The target is an unannotated protein from Actinomycetes.

Target sequence: MFIFGAIDFSAALVRVGKLLGFKVTVVDARPIFATKKRFQEADEVVVDWPHRWLEKQHVDPRTVIAVLTHDAKFDVPALVIALRTNAGYVGAMGSRRTHEDRLARLKEAGLTDDELARLYSPIGLDLGARTPEETAISIAAQMVQSRWGGTGASLATRSGPIHPGAPR

Starting binder sequence: ETWEEALAEAFREFDGLKEVIREEERSEAEARQYFRFLLRYSRDLLEMFARSEAQREIGRRVLALFRREFEEFMRELAQ

All structures and binding outcomes here are computational estimates, and none has been measured.

## Mutant 1

Is Y41G+M48W likely to strengthen binding?

Prediction: No, it probably weakens it greatly. Both positions lie in the binder's second helix, where Y41 rests against the target's A29, R30, W49 and F74, and M48 against W49. The mutant cannot be placed reliably on the target. Glycine removes a well-connected ring and tends to destabilize helices, while tryptophan may crowd W49, so either could be responsible. The starting design remains the parent sequence.

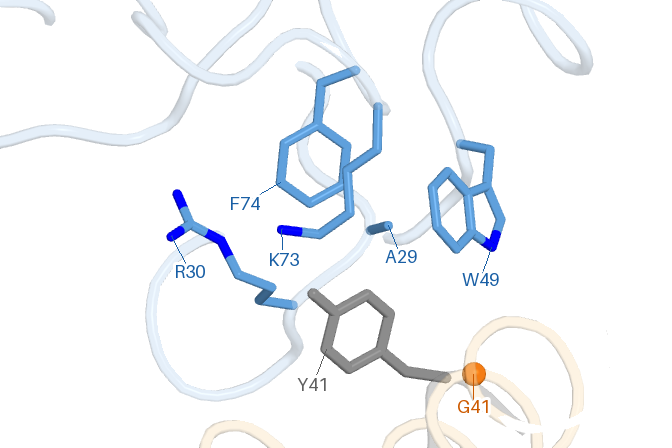
Y41G laid onto the parent's pose near target A29, R30, W49, K73 and F74, with the old side chain gray, the new one orange and target residues blue. The close-ups each come from a single predicted structure, whose polar contacts are dashed; a bond that most other predictions lack is treated as absent in the text.

## Mutant 2

Is L17Q+Y41R expected to be affinity-enhancing or affinity-reducing?

Prediction: Expected to be strongly reducing. L17, in the binder's first helix, makes a hydrophobic contact with target I32, for which glutamine is a polar substitute. Arginine at 41 trades an aromatic ring for a positive charge near target R30. Both are plausible reasons why no dependable pose emerges, and neither is kept.

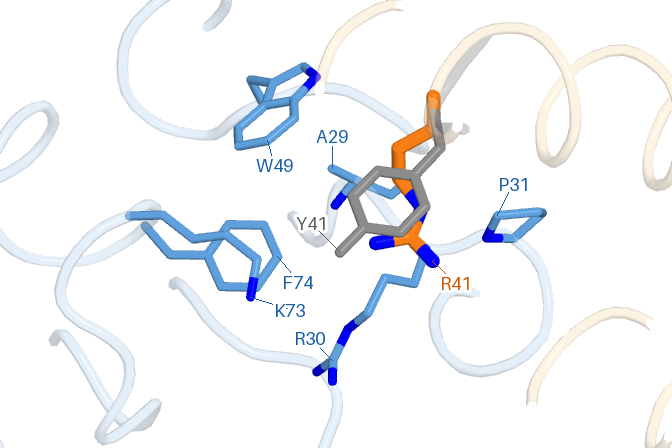
Y41R laid onto the parent's pose, among target A29, R30, P31, W49, K73 and F74.

## Mutant 3

Is predicted binding lower or higher after F37Y+L45V?

Prediction: Higher. In the second helix, Y37 keeps phenylalanine's contacts with target P31 and V47 while adding a hydroxyl. Position 45 changes partners: leucine lay against target K73, whereas the shorter valine meets W49, a good match for a nonpolar side chain. Binder Y34 also gains a hydrogen bond to the backbone of target A34. The pair shares the credit, and both mutations enter the parent sequence.

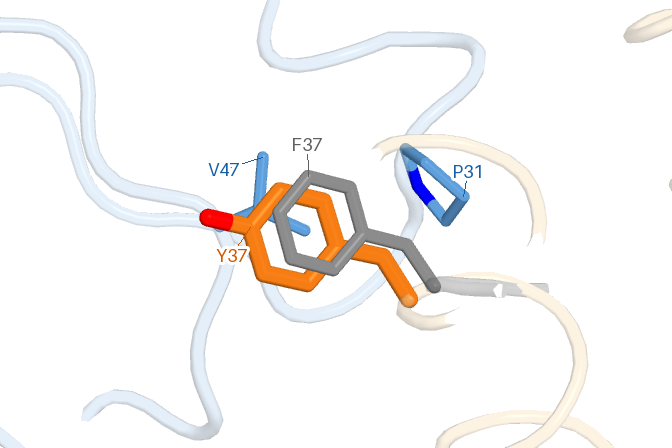
F37Y beside target P31 and V47.

## Mutant 4

With E13H, is modelled binding tightened or loosened?

Prediction: Tightened, by the look of it. In the current parent, this first-helix glutamate leans only on target I32. Histidine touches both I32 and R30. Its flat ring may suit the isoleucine and the long arginine side chain better than a carboxylate does. H13 is carried forward.

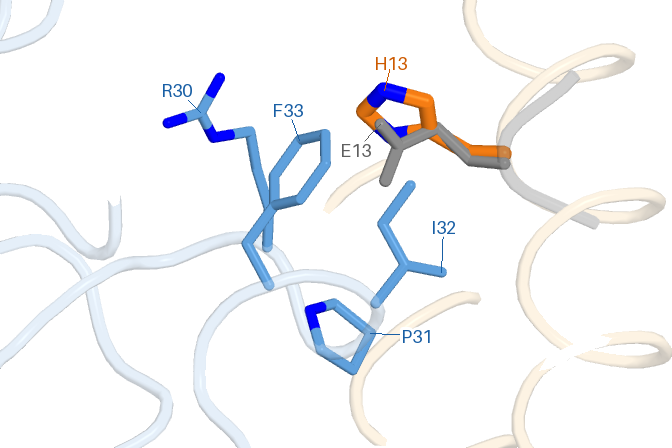
E13H with target R30, P31, I32 and F33.

## Mutant 5

Is H13D+E24Q predicted to compromise recognition of the target?

Prediction: Yes, recognition is severely compromised. The parent's H13 covers target R30 and I32, and E24, farther along the first helix, lies against target K37. The mutant has no convincing bound arrangement. Aspartate may be too short and polar to replace the ring, and glutamine gives up a negative charge beside a lysine. Their effects cannot be separated, and both are dropped.

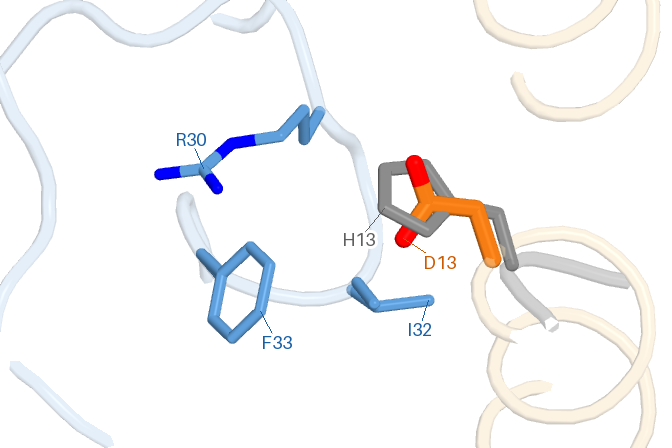
H13D near target R30, I32 and F33.

## Mutant 6

Is E1Q likely to strengthen binding?

Prediction: Yes, likely. At the binder's N-terminal tip, E1 forms a salt bridge with target K73 but also sits near the negatively charged D71. Neutral glutamine hydrogen-bonds to K73 without that repulsion, which seems a worthwhile exchange. Binder L38 also comes into contact with target P31. Q1 joins the parent sequence.

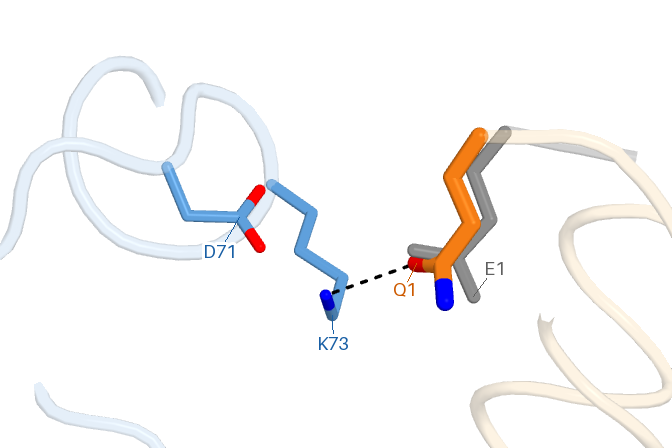
E1Q next to target D71 and K73.

## Mutant 7

Is Y37F expected to be affinity-enhancing or affinity-reducing?

Prediction: Expected to be sharply reducing. Y37 sits against target P31 and V47, and removing just its hydroxyl leaves no trustworthy pose. The contacts do not explain this: the hydroxyl has no identified hydrogen bond, and phenylalanine touched the same residues in the starting design. Tyrosine appears important in the present sequence context, and it stays.

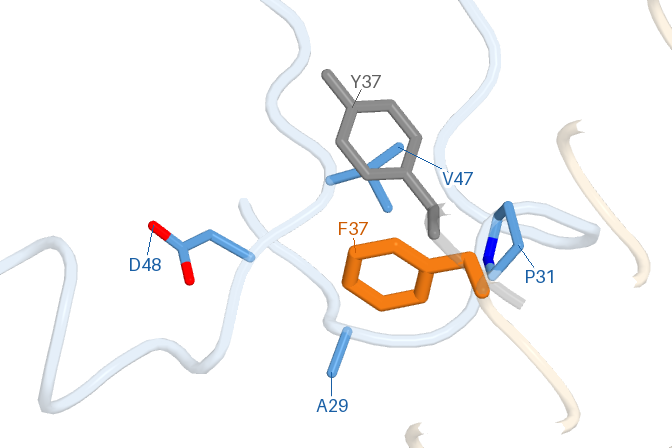
Y37F with target A29, P31, V47 and D48.

## Mutant 8

Is predicted binding lower or higher after Y37D+V45M?

Prediction: Much lower. The parent sets Y37 against target P31 and V47, and V45 against W49; the mutant finds no credible fit. Aspartate offers a small, charged group to a nonpolar patch, and methionine may be too long for valine's place. Since even phenylalanine fares badly at 37, losing tyrosine could be enough. The parent sequence is unchanged.

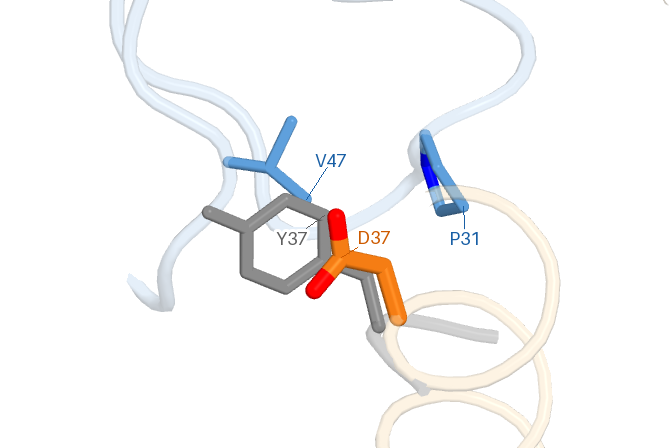
Y37D beside target P31 and V47.

## Mutant 9

With E24V+Y41F, is modelled binding tightened or loosened?

Prediction: Greatly loosened, by the look of it. In the parent, E24 hydrogen-bonds to target T35 and lies along K37. Valine can supply neither that bond nor a complementary charge. Phenylalanine retains the ring that meets target A29, R30, W49 and F74, but lacks the hydroxyl. With no reliable pose, either loss could matter, and neither mutation is adopted.

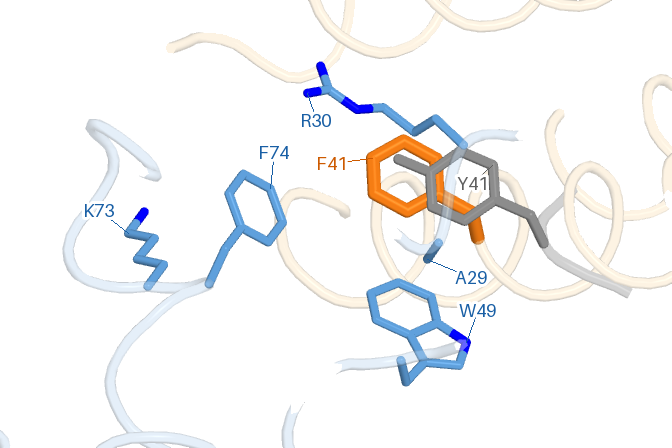
Y41F among target A29, R30, W49, K73 and F74.

## Mutant 10

Is L17I+V45Q predicted to compromise recognition of the target?

Prediction: Yes, recognition is badly compromised. Binder L17 and V45 make hydrophobic contacts with target I32 and W49, respectively, and the mutant's position on the target becomes uncertain. Isoleucine stays nonpolar but branches closer to the helix backbone, while glutamine brings a longer, polar side chain to the tryptophan. Either might disturb the fit, and both are set aside.

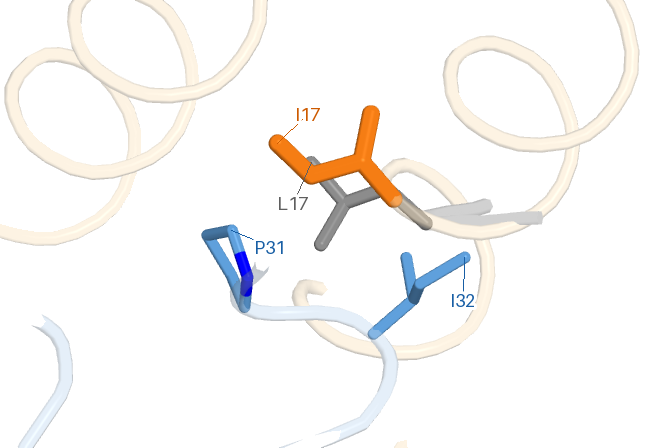
L17I near target P31 and I32.

## Mutant 11

Is L38F likely to strengthen binding?

Prediction: No, it probably weakens it. From the second helix, L38 nestles against target P31, whereas phenylalanine only grazes it. The hydrogen bond from binder Y34 to the backbone of target A34 also disappears. The larger, rigid ring may fit poorly and shift its neighbors, so leucine is retained.

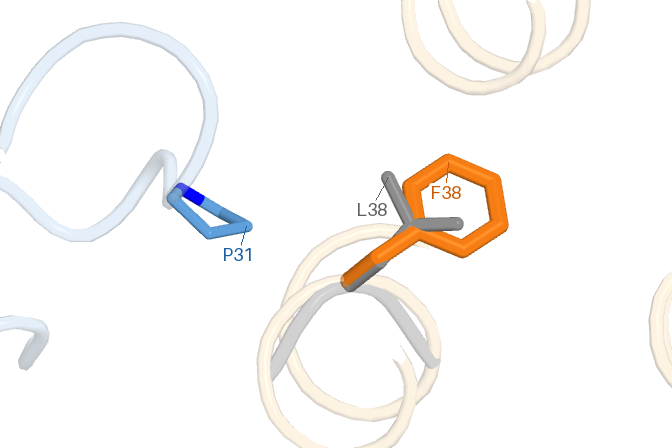
L38F beside target P31.

## Mutant 12

Is R12E+R26M expected to be affinity-enhancing or affinity-reducing?

Prediction: Expected to be enhancing. Position 12, in the first helix, has no lasting target contact as either residue. Position 26, in the loop between the helices, only brushes target T35 before and after. The gains appear elsewhere, as binder E24 and Y34 settle against T35. Reduced positive charge may help near the target's lysines and arginines, though the mutated residues' own contacts offer no explanation. Both mutations are carried forward.

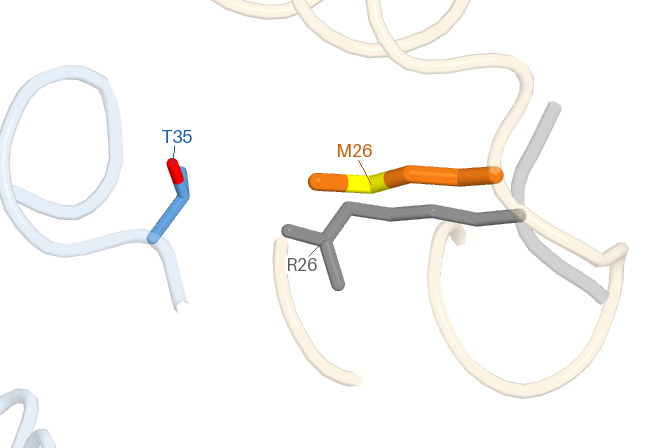
R26M near target T35.

## Mutant 13

Is predicted binding lower or higher after L17V+L38I?

Prediction: Lower. By now binder L17 scarcely reaches target I32, while V17 meets both P31 and I32. I38 preserves leucine's contact with P31. These contacts do not account for the decline. One possibility is that valine and isoleucine, which branch near the backbone, suit the helices less well. The parent sequence keeps both leucines.

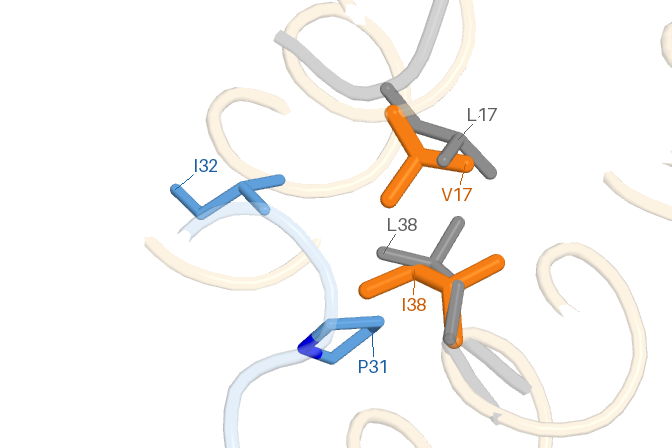
L17V+L38I with target P31 and I32.

## Mutant 14

With E24Y, is modelled binding tightened or loosened?

Prediction: Considerably loosened, by the look of it. Tyrosine still lies against target T35 and K37, but glutamate's hydrogen bond to T35 is gone, as is its negative charge. Binder V20 also loses contact with target I32, and L38 with P31. This suggests that E24 helps seat the binder in a way a bulky ring cannot, and glutamate stays.

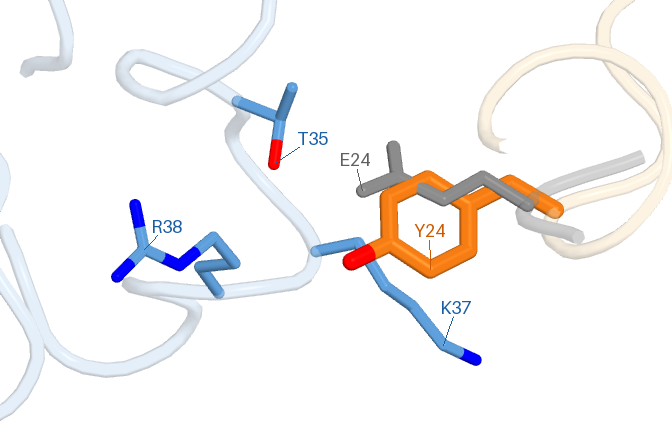
E24Y with target T35, K37 and R38.

## Mutant 15

Is G16A predicted to compromise recognition of the target?

Prediction: No, recognition is essentially unaffected. G16, in the first helix, makes only glancing contact with target I32. Alanine's methyl group rests against it, and binder L17 regains its own contact with I32. The small addition seems to be tolerated without a clear benefit, and it is not kept.

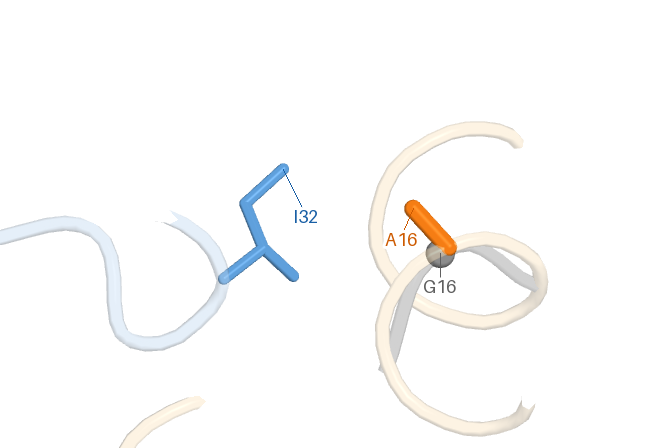
G16A beside target I32.

## What the predictions favor

The best design is mutant 12, which carries E1Q+R12E+E13H+R26M+F37Y+L45V and is predicted to bind far better than the starting design, with a confidently modelled interface.

Final binder sequence: QTWEEALAEAFEHFDGLKEVIREEEMSEAEARQYFRYLLRYSRDVLEMFARSEAQREIGRRVLALFRREFEEFMRELAQ

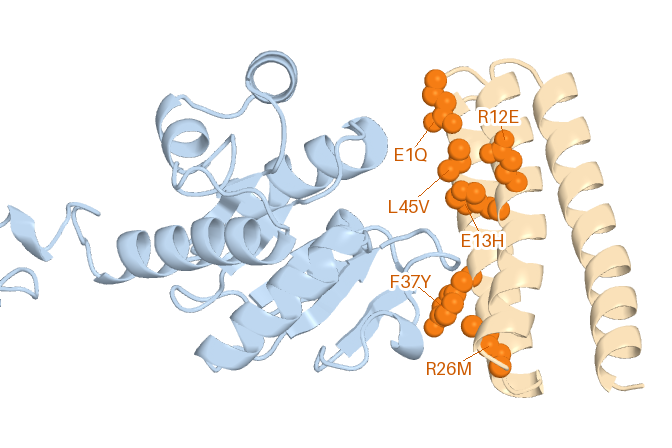
The whole final complex, with the target pale blue, the binder pale orange and side chains that differ from the start as orange spheres.

The predictions favor a second helix that presents aromatic and compact nonpolar side chains. Binder Y37 covers target P31 and V47, leucine suits position 38 beside P31, and V45 and M48 meet target W49. Y41 spans target A29, R30, W49 and F74, and every mutant replacing it fares badly, although each carries a second mutation. Polar anchors surround these contacts and are never mutated: binder Y34 and R40 hydrogen-bond to the backbone of target A34 and V47, while D44 hydrogen-bonds to W49 and pairs with R52.

On the first helix, the models prefer histidine at 13 against target R30 and I32, and glutamate at 24 beside T35 and K37. Neutral glutamine suits position 1, between target D71 and K73, and the E12 and M26 pair appears to help indirectly. The predictions argue against removing the hydroxyl at 37, placing a bulky ring at 24 or 38, and replacing the leucines at 17 and 38 together with valine and isoleucine, even when the resulting contacts look more extensive.